# Reading an interface: side-chain changes in a minibinder

The target is a bacterial PAS domain-containing protein: MNDEIQVDEKLIEAFHLMFDHFPEGVQLAHKSKRIVALNAACKSLGRDVGMICAKHGPAEAHKGCLAHKTVKNHAASWVKGAQEGPGGQTPVVFWLPIDGYPDFFIHFGVGYMKDYALPPELDEEK

The starting binder has 69 residues: SFTIVLDVKSPEELAEAILGILQLLKTADEVTIIIIREYKGKKKRVTLTARKDEKGNIKFSLEVEELPQ

This is the structural model for those sequences.
């Protein structure tokens, strides 16, 4: 733990106000992939601030990580996950850039904990 | 420019709005999701805005504003 990531407190506040009650796990992460904030659903999955999100979960999920693409291009990325969640649905996993905060991204899956009707546009990777 | 604004009142509505962003951006240039929260006796408006740039990339902004009482 040699370097401290500095995060704008306004971004942390906005993240929690938006996502604390979102039913899927949501992470605010630094481009190093360290988690700097997460919602209650994400904590229930055993994640916490300071963890590197790429180190948790199956190795196959790590092979499909698009965080670097989102940070490099400052553009949203998504892909169908490699494995079904507890509800039997394969989630769509997102990496979202944040205007004004190029070193951070929002990361979450949809369809992991809850069964949603996923639009067909999300079947194709971007 | 054409902006769609969604006033979201529940977590289920937020999930549906986020899932619908790509479909809405087929006809709009921008989708704005607004949530009003009360925190420590103060009302705050939290805005998640998705927009498509000229290259087709989707970008997001996340803002918070304290509302007058």
């Amino acid at each position: 733990m040699n370097d401290e990531i500095q995060v704008d407190e306004k971004l942390i506040e906005a993240f929690h106000l938006m996502f604390d009650h979102f039913p899927e796990g949501v992470q605010l992460a630094h481009k190093s992939k360290r988690i700097v904030a997460l919602n209650a659903a994400c904590k229930s999955l055993g994640r916490d601030v300071g963890m590197i999100c790429a180190k948790h979960g199956p190795a196959e999920a790590h092979k499909g990580c698009l965080a670097h693409k989102t940070v490099k291009n400052h553009a949203a990325s998504w892909v169908k996950g490699a494995q079904e969640g507890p509800g039997g649905q394969t989630p769509v996993v997102f990496w979202l850039p944040i205007d004004g905060y190029p070193d951070f991204f929002i990361h979450f899956g949809v369809g992991y904990m809850k069964d949603y009707a996923l639009p067909p546009e999300l079947d194709e990777e971007k | 420019s054409f902006t769609i604004v969604l006033d979201v009142k529940s977590p289920e509505e937020l999930a549906e709005a986020i899932l619908g962003i790509l479909q809405l951006l087929k006809t709009a240039d921008e989708v704005t999701i607004i949530i009003i929260r009360e925190y420590k006796g103060k009302k705050k408006r939290v805005t998640l805005t998705a927009r498509k740039d000229e290259k087709g990339n989707i970008k997001f902004s996340l803002e918070v504003e304290e509302l007058p009482q």

The binder's first helix lies across a largely hydrophobic target surface that includes Phe22, Trp78, Phe108 and Tyr116. Its strands cover target Ala14, Leu17 and Met18, and the fourth strand forms backbone hydrogen bonds with target Ala76 and Asp99.

All structures and binding changes here come from computational prediction, not from experiment. Each design is compared with the template, the best design up to that point.

## 1. R51Y

Binder Arg51, in the third strand, only grazes target Asp99. In the R51Y variant, the predicted bond with the target is stronger than in the template. The tyrosine rests against Asp99 and hydrogen-bonds to it, probably fitting this spot better than the flexible arginine. The change is kept.

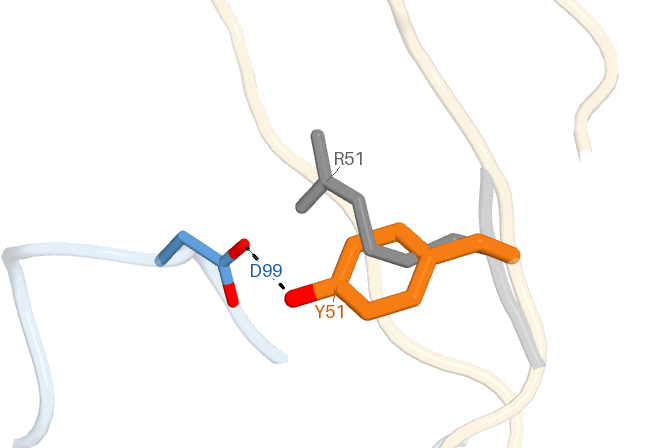
R51Y beside target Asp99, with the old side chain gray, the new one orange and the target blue. Here and below, any dashes link polar atoms that lie close in one sampled model; some don't hold up in repeat predictions, and the text doesn't count them.

## 2. I58V

Binder Ile58, in the fourth strand, touches target Ala76 and shares a backbone hydrogen bond with it. Predicted affinity for I58V is compromised. Valine preserves both interactions, so the contacts offer no clear explanation, though its shorter side chain may fill the space less well. Ile58 stays.

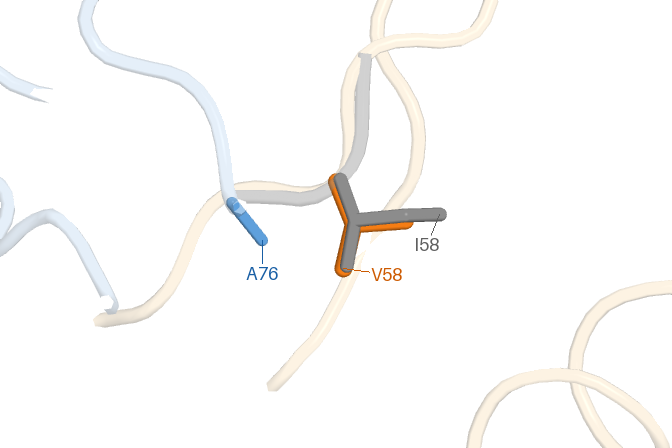
I58V beside target Ala76.

## 3. V46I

Binder Val46, in the third strand, sits against target Leu17 and Met18. The call for V46I is that predicted binding is down. Isoleucine reaches the same residues, but binder Arg37 loses its packing against Leu17, suggesting that the added bulk disturbs a neighbor. The change is dropped.

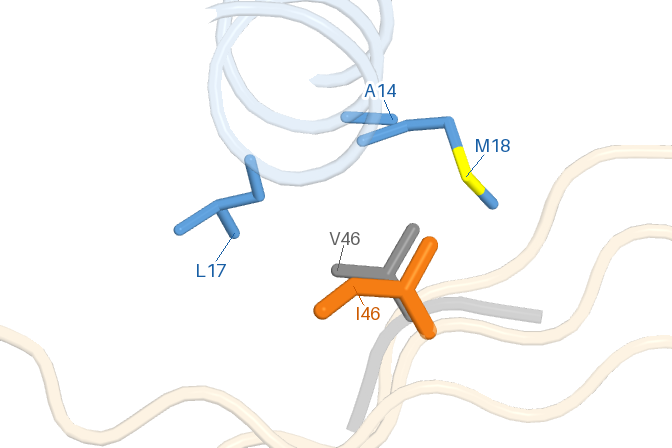
V46I with target Ala14, Leu17 and Met18.

## 4. I18V

Binder Ile18, in the first helix, meets target Phe22 and Phe108. The I18V variant is predicted to bind more weakly than the template. Valine still touches both, and binder Ala15 gains contact with target Pro23. The smaller side chain may simply fit the rings less snugly. Ile18 stays.

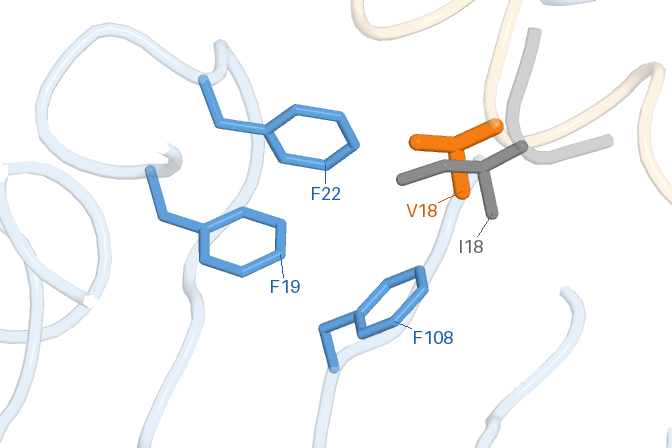
I18V with target Phe19, Phe22 and Phe108.

## 5. K44Y

Binder Lys44, in the third strand, forms a salt bridge with target Glu13 and touches Leu17. Computed affinity for K44Y is improved. Tyrosine gives up the bridge but stays against Leu17, while binder Gln23 gains contact with target Glu121. A ring covering leucine may be worth more here than the charge pair. Tyr44 joins the template.

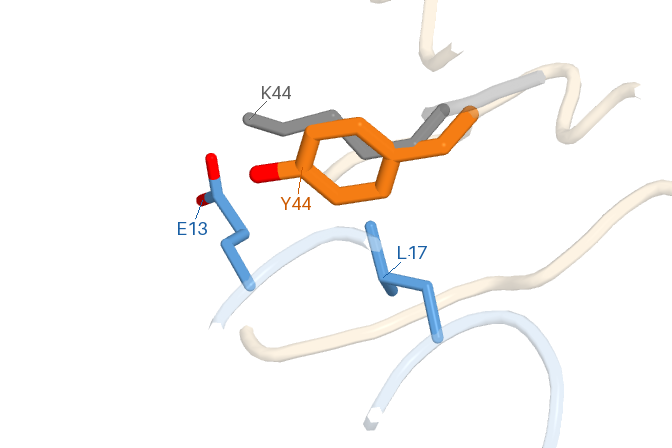
K44Y with target Glu13 and Leu17.

## 6. L22F

Binder Leu22, in the first helix, nestles among target Trp78, Glu121 and Leu122. For L22F, the prediction is that binding goes down. Phenylalanine retains Trp78 and Leu122 but trades Glu121 for target Phe94. A flat, rigid ring probably matches this space less well than branched leucine, which stays.

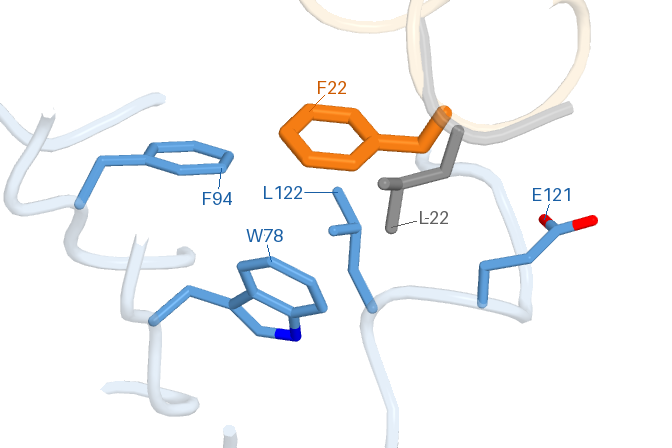
L22F with target Trp78, Phe94, Glu121 and Leu122.

## 7. K26R

Binder Lys26, in the first helix, lies against target Glu121 and forms a salt bridge with it. With K26R, the modelled association is weaker than the template's. Arginine keeps both interactions, but binder Leu19 loses target Pro119. The broader charged group may shift the helix, so the same charge need not mean the same fit. Lys26 stays.

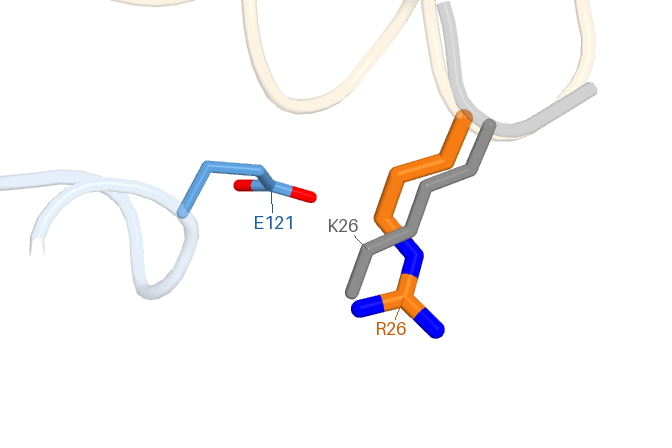
K26R beside target Glu121.

## 8. V46P

Binder Val46 still rests on target Leu17 and Met18. Expected affinity for V46P is improved. Proline holds both contacts, and binder Leu48 now reaches Met18, although binder Ile58 loses target Trp78. Proline often disrupts strands, but here its compact ring may let the sheet settle in a way that bulkier isoleucine does not. Pro46 is carried forward.

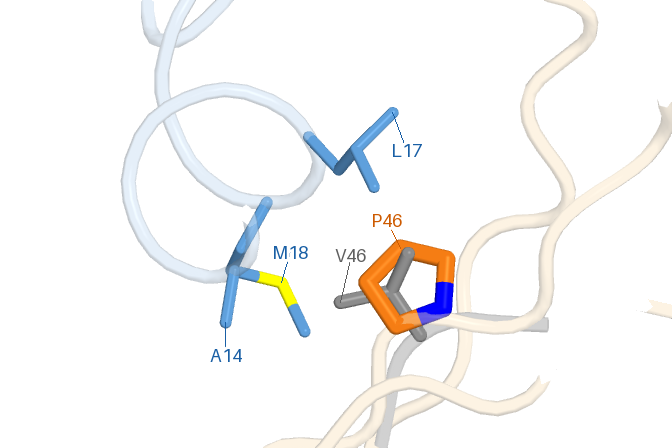
V46P with target Ala14, Leu17 and Met18.

## 9. F60M

Binder Phe60, in the fourth strand, touches target Ala76, Leu96 and Pro97, and its backbone hydrogen-bonds to that of Asp99. The call for F60M is that predicted binding is about flat. Methionine keeps all but Ala76. Binder Lys59 gains a hydrogen bond to the backbone of target His74, while binder Arg37 loses its hold on target His21. Gains and losses may cancel, and Phe60 stays.

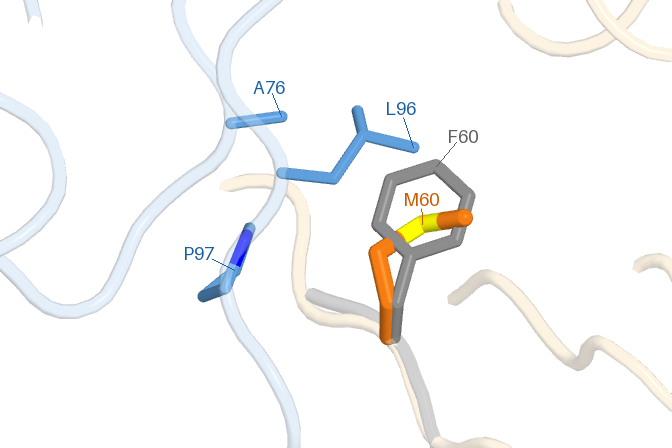
F60M with target Ala76, Leu96 and Pro97.

## 10. R37I

Binder Arg37, in the second strand, lies against target Leu17 and His21, hydrogen-bonding to His21 and to the Leu17 backbone. In the R37I variant, the predicted bond with the target is weaker than in the template. Isoleucine only brushes Leu17. The likely cause is that a short, nonpolar side chain supplies neither arginine's reach nor its hydrogen bonds. Arg37 stays.

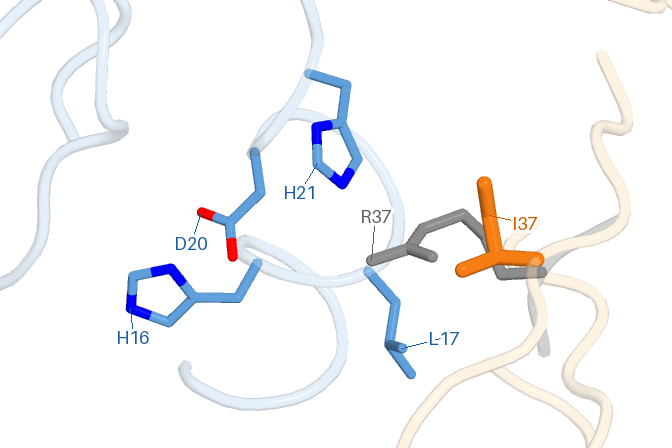
R37I with target His16, Leu17, Asp20 and His21.

## 11. P11T

Binder Pro11, early in the first helix, touches target His21. Modelled affinity for P11T is compromised. Threonine adds contact with target Phe22, and binder Leu62 reaches target Phe15. Binder Arg37 gains a hydrogen bond to the backbone of target Met18 but loses His21, a rearrangement that may outweigh the gains. The change is dropped.

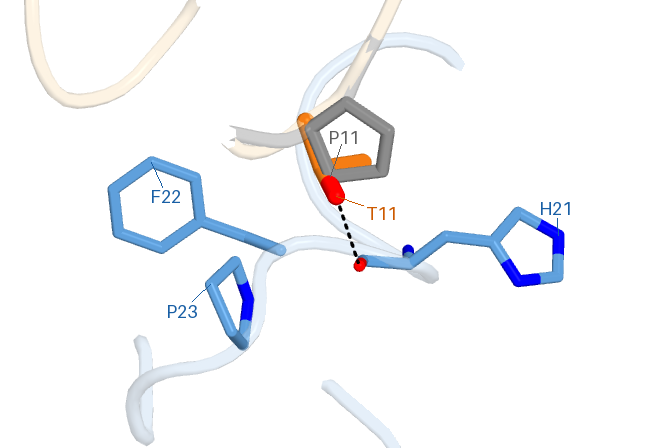
P11T with target His21, Phe22 and Pro23.

## 12. P11G

Binder Pro11, still against target His21, now becomes glycine. For P11G, the prediction is that binding goes up. Glycine only skims target His21, Phe22 and Pro23, but new contacts appear elsewhere: binder Glu12, Leu14 and Ile33 reach target Pro23, Phe19 and Met18, respectively. Binder Ile18 loses target Phe22. Removing the side chain plausibly lets other residues settle closer. Gly11 enters the template.

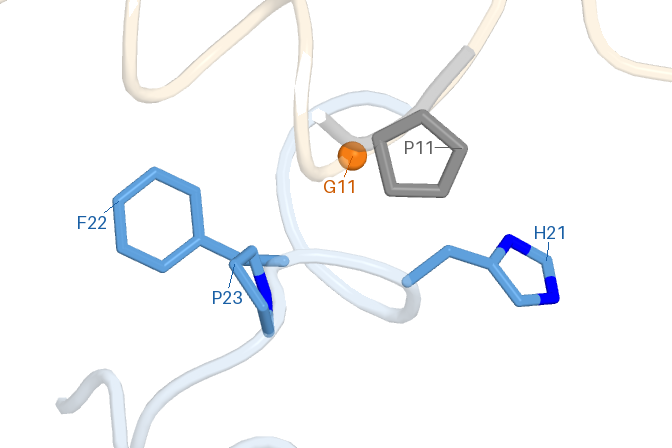
P11G with target His21, Phe22 and Pro23.

## 13. G11Q

Binder Gly11 makes only glancing contact with target His21, Phe22 and Pro23. The G11Q variant is expected to bind more weakly than the template. Glutamine leans on His21 and Phe22 and hydrogen-bonds to the Phe22 backbone, and binder Leu62 gains target Phe15. However, binder Glu12 and Ala15 lose target Pro23, and binder Ile33 loses target Met18. A side chain here seems to act as a wedge, so Gly11 stays.

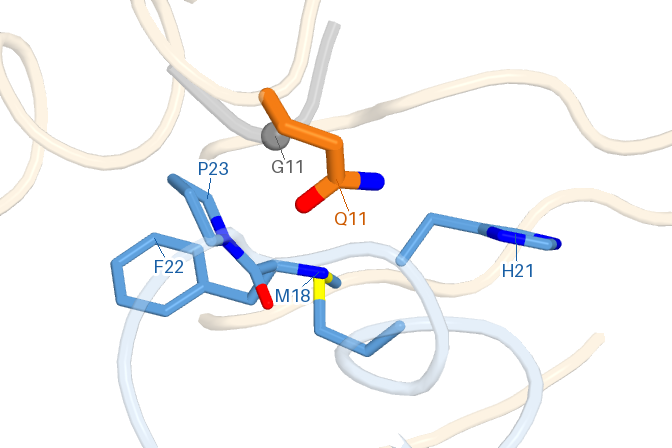
G11Q with target Met18, His21, Phe22 and Pro23.

## 14. L62K

Binder Leu62, in the fourth strand, sits against target Ala14 and Met18. Predicted affinity for L62K is severely compromised. The binder can no longer be placed reliably, so its new contacts are unknown. A likely reason is the cost of burying a charge against a hydrophobic patch. Leu62 stays.

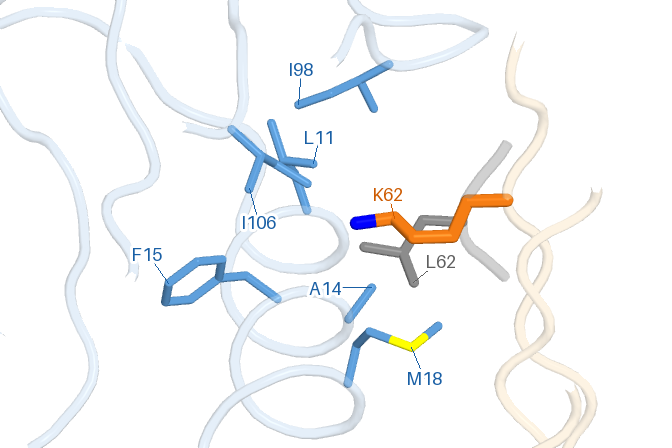
L62K with target Leu11, Ala14, Phe15, Met18, Ile98 and Ile106.

## 15. Y39T

Binder Tyr39, in the second strand, scarcely reaches target Leu17. The call for Y39T is that computed binding is essentially flat. Threonine's contact with Leu17 is just as marginal, suggesting that this position contributes little. The template is unchanged.

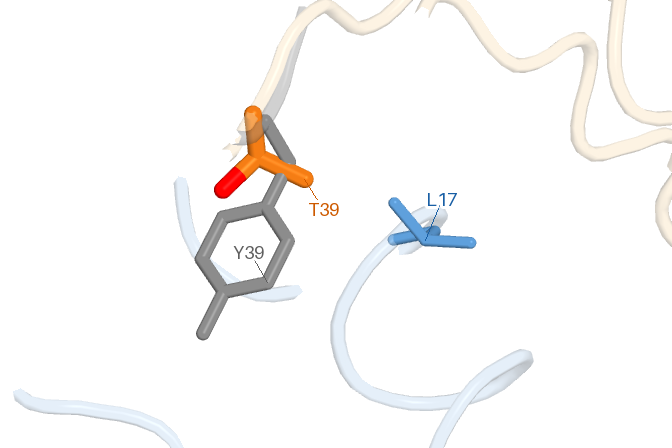
Y39T near target Leu17.

## 16. L22Y

Binder Leu22 contacts target Trp78, Glu121 and Leu122. In the L22Y variant, the modelled bond with the target is weaker than in the template. Tyrosine keeps Trp78 and Glu121 but loses Leu122, and binder Lys26 loses its packing against Glu121. As with phenylalanine, the ring appears to fit poorly. Leu22 stays.

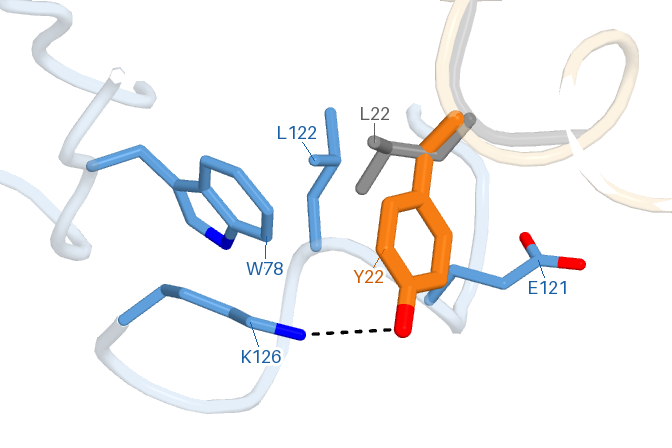
L22Y with target Trp78, Glu121, Leu122 and Lys126.

## What this target wants from a binder

The best design, R51Y+K44Y+V46P+P11G, has a confidently modelled interface and is predicted to bind far better than the starting binder.

Its sequence is: SFTIVLDVKSGEELAEAILGILQLLKTADEVTIIIIREYKGKKYRPTLTAYKDEKGNIKFSLEVEELPQ

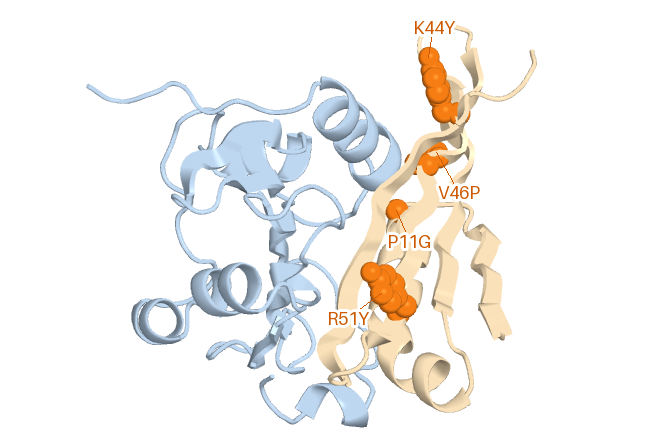
The final complex, with the target pale blue, the binder pale orange and the changed side chains as orange spheres.

The predictions favor well-fitted aliphatic side chains at the hydrophobic contacts: binder Leu62 against target Ala14 and Met18, binder Ile18 against target Phe108, and binder Leu22 against target Trp78 and Leu122. Over target Leu17, they prefer tyrosine at binder position 44 and proline at 46. At binder position 11 they favor glycine, apparently because it makes room for contacts elsewhere.

The favored polar pairs are binder Arg37 with target His21 and the Leu17 backbone, binder Tyr51 with target Asp99, and binder Lys26 with target Glu121. Binder positions 58 and 60 supply backbone hydrogen bonds, with isoleucine preferred to valine at 58. Methionine at 60 and threonine at 39 are each tolerated.

Above all, the predictions argue against lysine at binder position 62. They also disfavor aromatic rings at 22, valine at 18, isoleucine at 37 or 46, arginine at 26, and threonine or glutamine at 11. They favor the fit of the whole interface over extra contacts at any one position.